A Helical Minibinder Against Cyclic Pyranopterin Monophosphate Synthase

The surface that this binder covered on cyclic pyranopterin monophosphate synthase was mostly helical, with a short strand and some loop nearby. A strip of alanine, valine, isoleucine and methionine ran along it, bordered by an aspartate, an arginine and a lysine. All structures and binding effects here were model predictions, and experiments might show otherwise.

The target sequence was: MPDQHEGGGRLTHVDESGAARMVDVGDKPVTTRTAAASGRVLVSPAVVELLRGEGVPKGDALAVARIAGIMGAKQTPSLVPLCHPLAISGVTVDLEVTDESVDIVATVRTTDRTGVEMEALTAVSVAALTVVDMVKAVDKGAVITDVRVESKSGGRSGDWAR

The starting binder, 75 residues long, was: GEEEERERRRNQRLLFRLLVEFFELLYGEDAGLGVTDEDIEAVLKKIEAVILKLPAEDLLRIFRAAHAEVKRRNQ

Three binder helices met this surface. F22 on the first, L44 on the second and F63 on the third gathered around target I67, while the binder's E41 and E48 formed salt bridges with target R66. Every mutation was in the binder, and each variant was built on and compared with the incumbent, the best design so far.

I51E, in the second helix, lowered predicted affinity sharply. The isoleucine had rested against target K74, whereas the variant could not be placed on the target with confidence. Glutamate can pair with lysine, but this position probably needed nonpolar contact, which the lysine's hydrocarbon stem could offer.

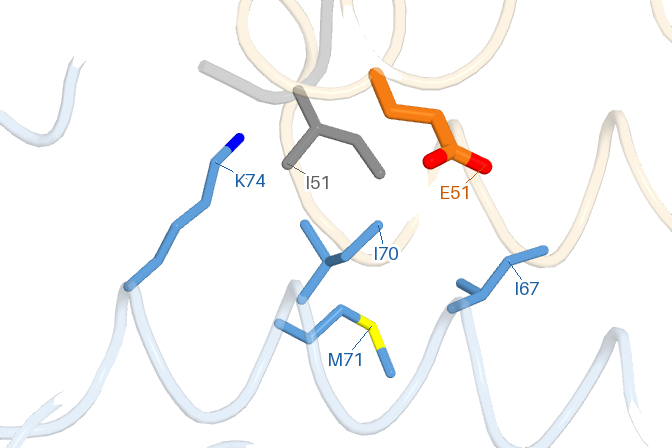
I51E beside target I67, I70, M71 and K74, with the old side chain gray, the new one orange and target residues blue. Each close-up shows one of several predicted models, with close polar atoms joined by dashes; the description keeps to bonds found in a majority of the models.

With E29R, in the first helix, predicted affinity rose greatly, and this variant became the incumbent. The glutamate had no lasting partner on the target, but the arginine formed a salt bridge with target D60. Farther away, binder L52 gained contact with target G90. Replacing a negative charge with a positive one near an aspartate plausibly explained the gain.

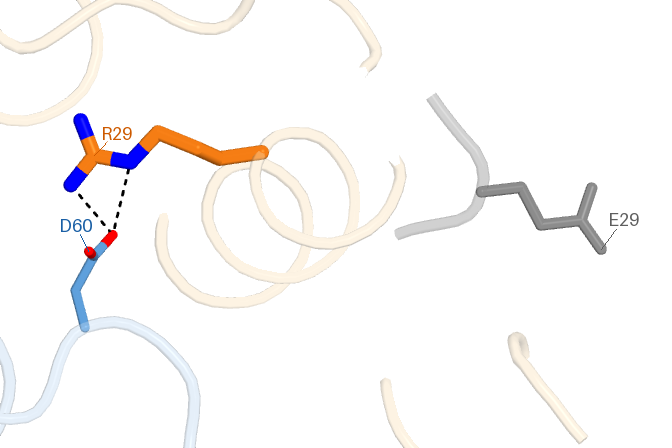
E29R and target D60, with the old binder laid onto the new pose.

L59D, in the third helix, raised predicted affinity and was carried forward. Like the leucine, the aspartate lay against target M71 and K74, but it added a salt bridge to that lysine, a likely source of the benefit. Binder I51 also shifted its packing to target M71 and gained a backbone hydrogen bond to target K74.

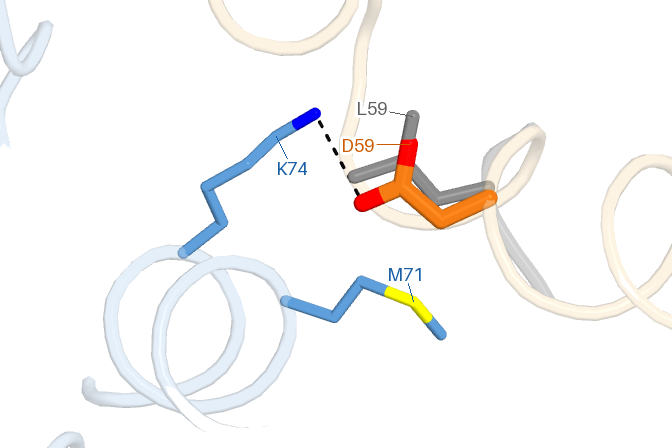
L59D beside target M71 and K74.

F22R and E48D together underperformed in silico by a wide margin. The phenylalanine had covered target A63, V64 and I67, and the arginine gave that up for a salt bridge with target D60. Binder L44 and L60 also lost hydrophobic contacts. Because D48 kept the glutamate's contacts with target R66 and I70, the missing ring seemed the likelier cause, though neither mutation was tested alone.

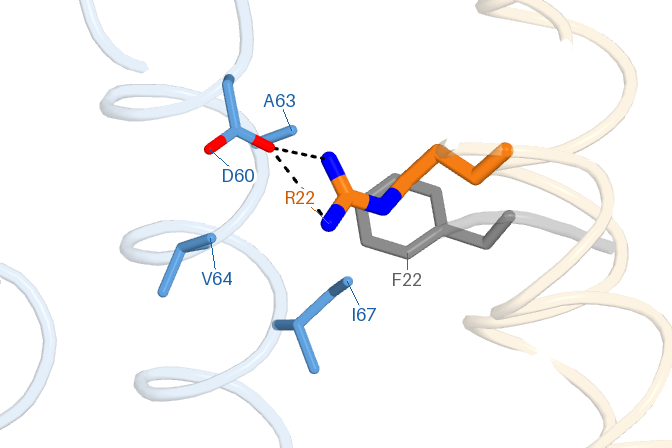
F22R among target D60, A63, V64 and I67.

Pairing F22I with F63L gave lower predicted affinity. I22 only grazed target I67, and L63 lay against target M71, whereas F63 had reached target I67. Both replacements were hydrophobic, which suggested that size and shape mattered too, at one position or both.

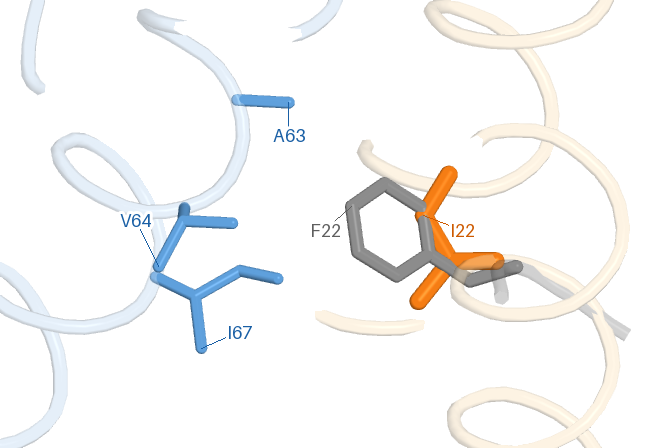
F22I beside target A63, V64 and I67.

Y27R, in the first helix, left predicted affinity about the same and was not kept. Neither side chain engaged the target steadily. Binder D30 came against target P57 but also near the like charge of target D60, effects that may have offset each other.

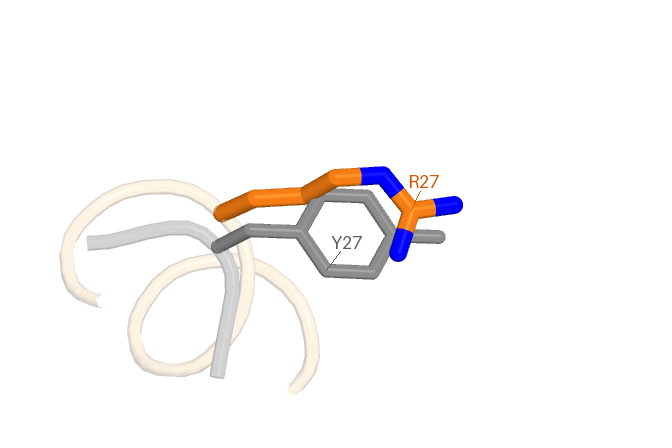
Y27R, with no target residue close enough to be drawn.

With D59E, predicted affinity fell steeply. The glutamate still touched target M71 and K74 and kept the salt bridge, while binder I51 lost contact with target M71. The extra methylene may have disturbed the neighboring packing, but the contacts hardly explained so large a fall.

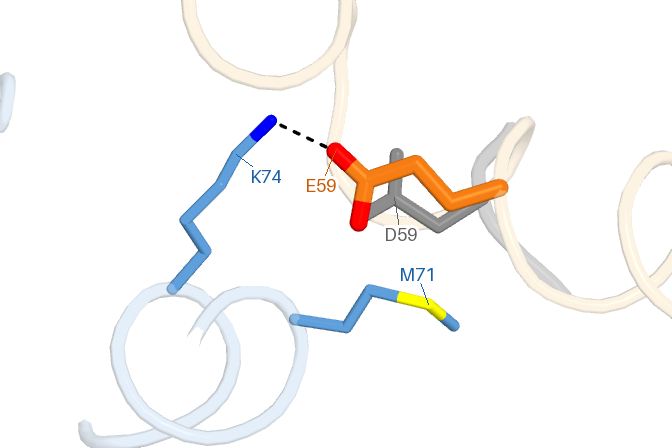
D59E beside target M71 and K74.

L26Q in the first helix and L54S in the loop after the second performed about level with the incumbent in silico, so it stayed. The glutamine preserved the leucine's contact with target D60 and added a hydrogen bond to its backbone. The serine retained the backbone hydrogen bond to target K74, a kind of bond that needs no particular side chain.

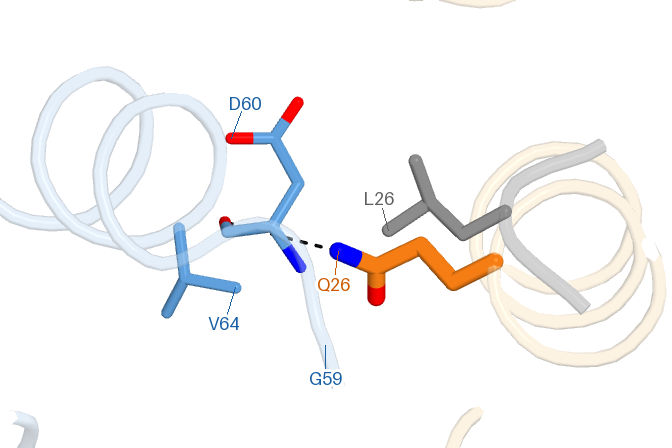
L26Q beside target G59, D60 and V64.

F63I lowered predicted affinity. The isoleucine met target M71 in place of target I67, and binder I51 and L60 both lost their hold on that methionine. As with leucine here, a smaller side chain apparently could not match the reach of the ring.

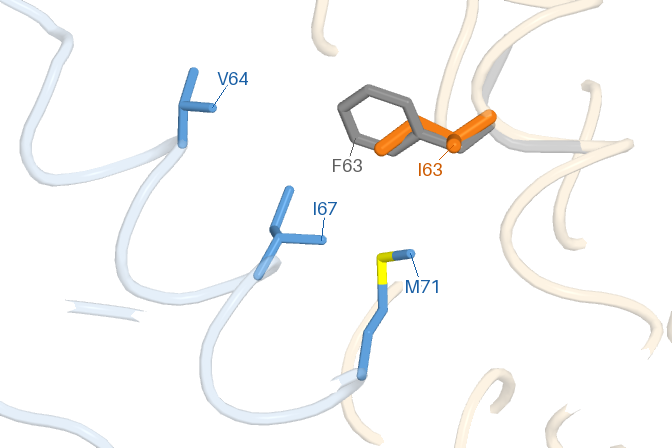
F63I among target V64, I67 and M71.

For the loop mutations L54E and P55Y, predicted affinity was far lower. Position 54 kept its backbone hydrogen bond to target K74, and position 55 merely brushed that lysine before and after, so the contacts offered no explanation. Proline restricts the backbone, and losing it may have loosened the loop, but its effect was not separated from the new charge.

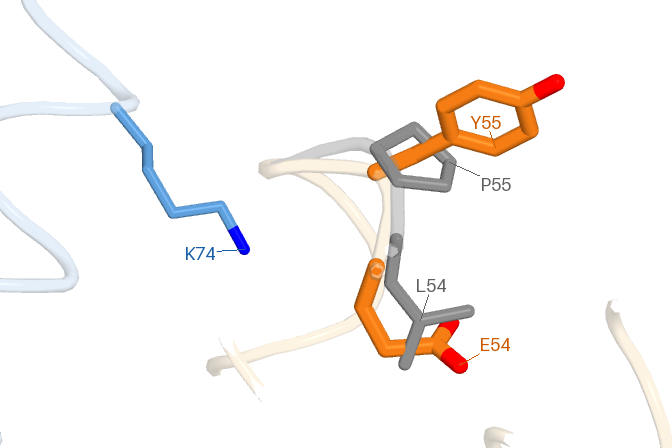
L54E and P55Y near target K74.

L52Y, in the second helix, underperformed in silico. The leucine had nestled among target K74, I88 and G90, linking the helix to the strand region. The tyrosine touched target I88, S89 and G90 but left the lysine, and binder I51 came away from target M71. The larger side chain perhaps fitted this junction less well.

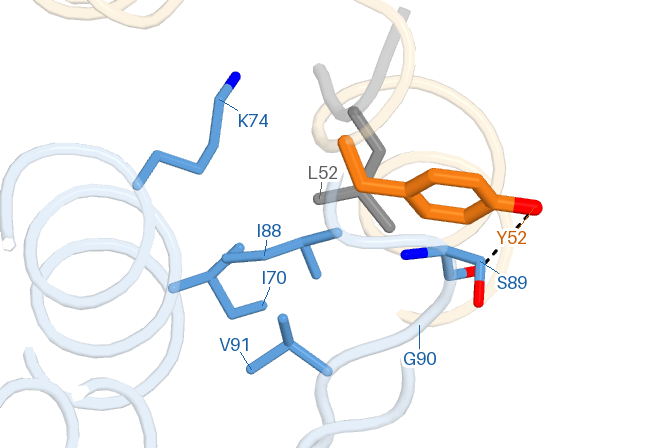
L52Y among target I70, K74, I88, S89, G90 and V91.

D30K in the first helix and K71E in the third gave higher predicted affinity, and both passed into the incumbent. Neither position made a stable contact with the target before or after, so direct contacts did not account for the gain. Removing an acid from the vicinity of target D60 might have helped at longer range, though either mutation could have been responsible.

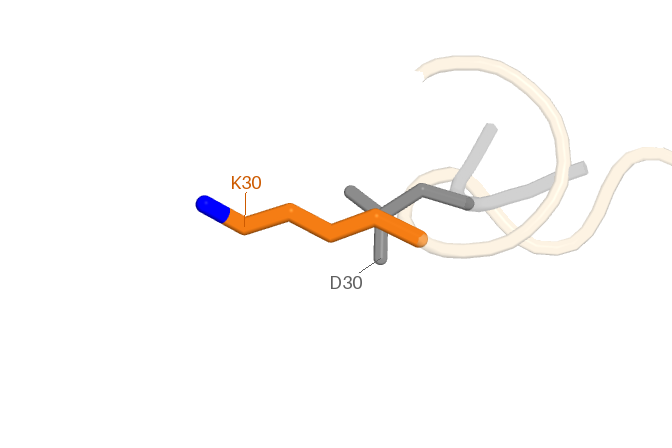
D30K, with no target residue near enough to be drawn.

Combining Y27E with D37S, in the second helix, left predicted affinity essentially unchanged, and neither was retained. Old and new side chains alike lacked a steady target partner, consistent with positions outside the main interface.

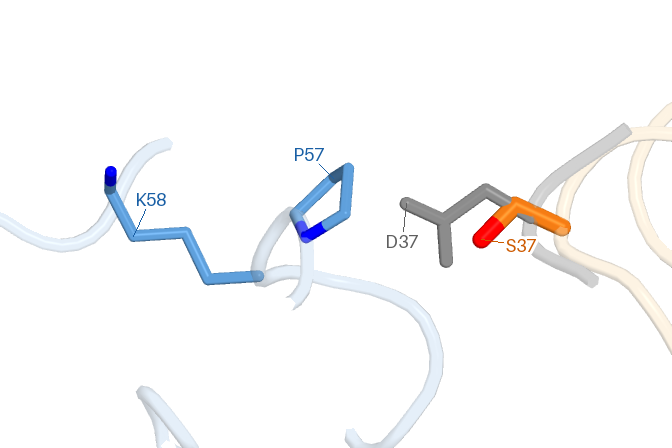
D37S near target P57 and K58.

D59Y sent predicted affinity far lower. The tyrosine still lay against target M71 and K74 and added a hydrogen bond to the methionine's backbone, but the salt bridge was gone. Binder L52 gained a backbone hydrogen bond to target K74, while binder A56 lost its own to target Q75 and binder I51 left target M71. Lost charge and added bulk probably both contributed.

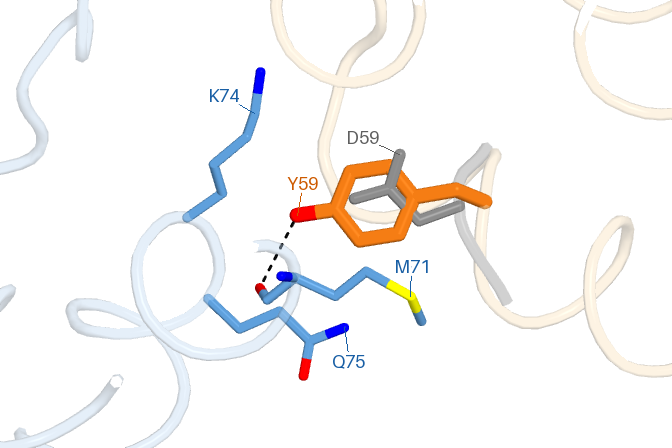
D59Y beside target M71, K74 and Q75.

The variant carrying L52N and F63I underperformed heavily in silico. The asparagine stayed on target G90 and hydrogen-bonded to the backbone of target V91, but gave up the leucine's packing with target K74 and I88. I63 again traded target I67 for M71, and binder A56 lost its bond to target Q75. F63I had been unfavorable alone, and a polar residue at 52 may have deepened the loss.

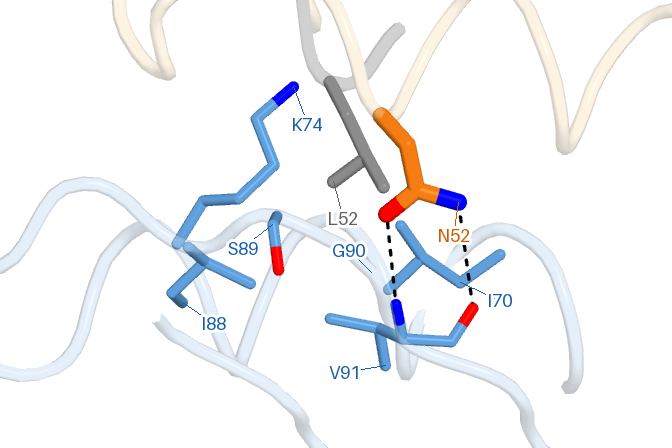
L52N among target I70, K74, I88, S89, G90 and V91.

With I47D and I51Q, both in the second helix, predicted affinity fell sharply. I47 had only skimmed target I67, while I51 had touched target M71 and made a backbone hydrogen bond to target K74. The variant had no reliable bound arrangement. As with I51E, polar groups seemed poorly suited to the hydrophobic strip, although here the mutations could not be judged separately.

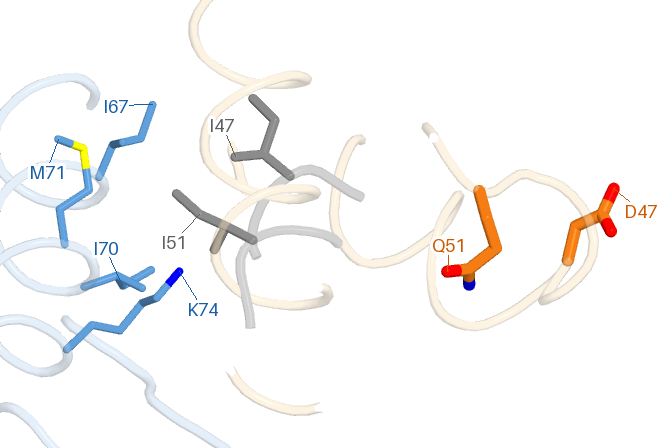
I47D and I51Q near target I67, I70, M71 and K74, with the variant laid onto the earlier design's pose.

D59L with A68D, both in the third helix, reduced predicted affinity. The restored leucine kept the packing with target M71 and K74 but could not form the salt bridge, and binder I51 reverted to its starting contact. Position 68 had no steady partner in either form. The result agreed with the earlier gain from L59D, though A68D may also have played a part.

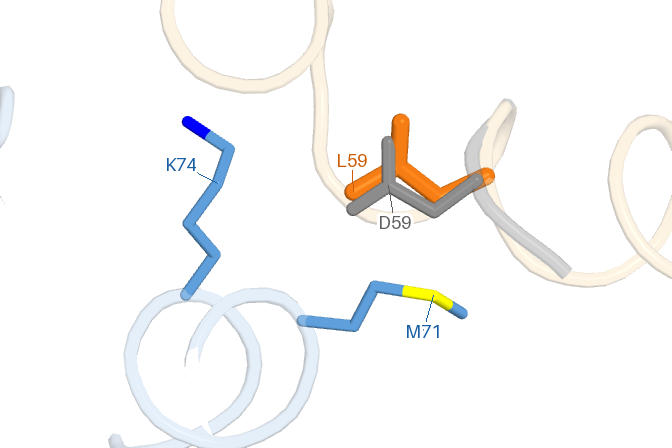
D59L beside target M71 and K74.

I51V together with L52F underperformed in silico. The valine kept the backbone hydrogen bond but leaned on target K74 in place of M71. The phenylalanine added target I70 and V91 to the leucine's partners, while binder L60 lost target M71. Broader contact near the strand apparently did not make up for uncovering the methionine.

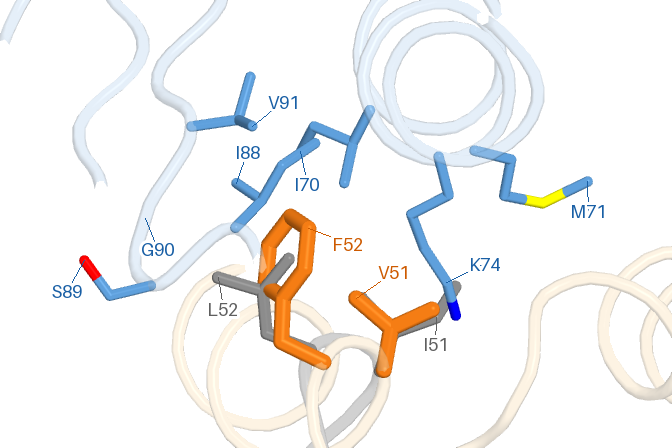
I51V and L52F among target I70, M71, K74 and I88 through V91.

With D37W and E41F, in the second helix, predicted affinity fell. The tryptophan reached target G59 and A63, where the aspartate had made no lasting contact. However, F41 scarcely met target R66, the glutamate's former salt-bridge partner. Binder E48 lost its bridge to that arginine too, and binder I51 left target M71. These losses probably outweighed the new packing.

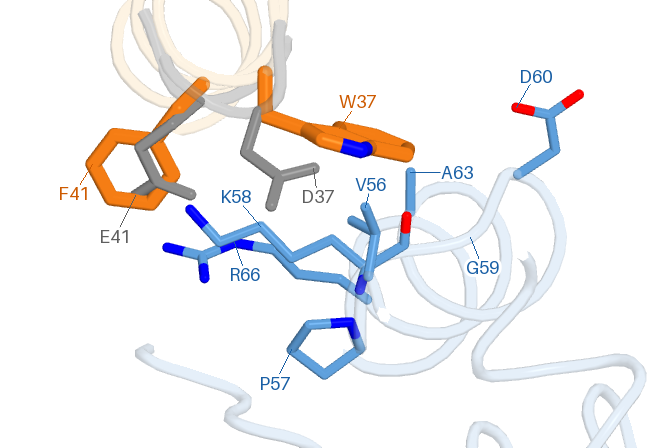
D37W and E41F near target V56 through D60, A63 and R66.

The best design overall carried E29R, D30K, L59D and K71E. Its predicted affinity was far higher than that of the start, and its interface was modelled with confidence.

Its sequence was: GEEEERERRRNQRLLFRLLVEFFELLYGRKAGLGVTDEDIEAVLKKIEAVILKLPAEDDLRIFRAAHAEVERRNQ

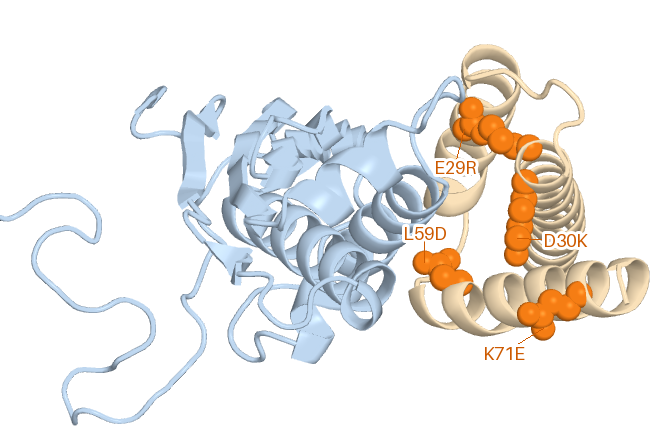
The final complex, with the target pale blue, the binder pale orange and the side chains changed by E29R, D30K, L59D and K71E as orange spheres.

The predictions favored a hydrophobic center on the binder: phenylalanines at 22 and 63 with L44 around target I67, I51 and L60 on target M71, and L52 between the target's helix and strand. Around that center they favored complementary charges, with E41 and E48 facing target R66 and a short acid, aspartate, at 59 facing target K74. Arginine was favored at 29, where it first bridged to target D60, although in the final model it rested against target P57. Binder positions 27 and 37 tolerated polar replacements, as did 26 and 54 when given glutamine and serine.

The predictions disfavored variants with polar or charged residues at binder positions 22, 51 or 52, smaller side chains in place of the phenylalanines, rings at 52, or the longer residues tried at 59. They also disfavored the loop variant that lacked P55. Above all, they argued against gaining a new contact at the cost of the packing on target I67 and M71 or the salt bridges to target R66 and K74.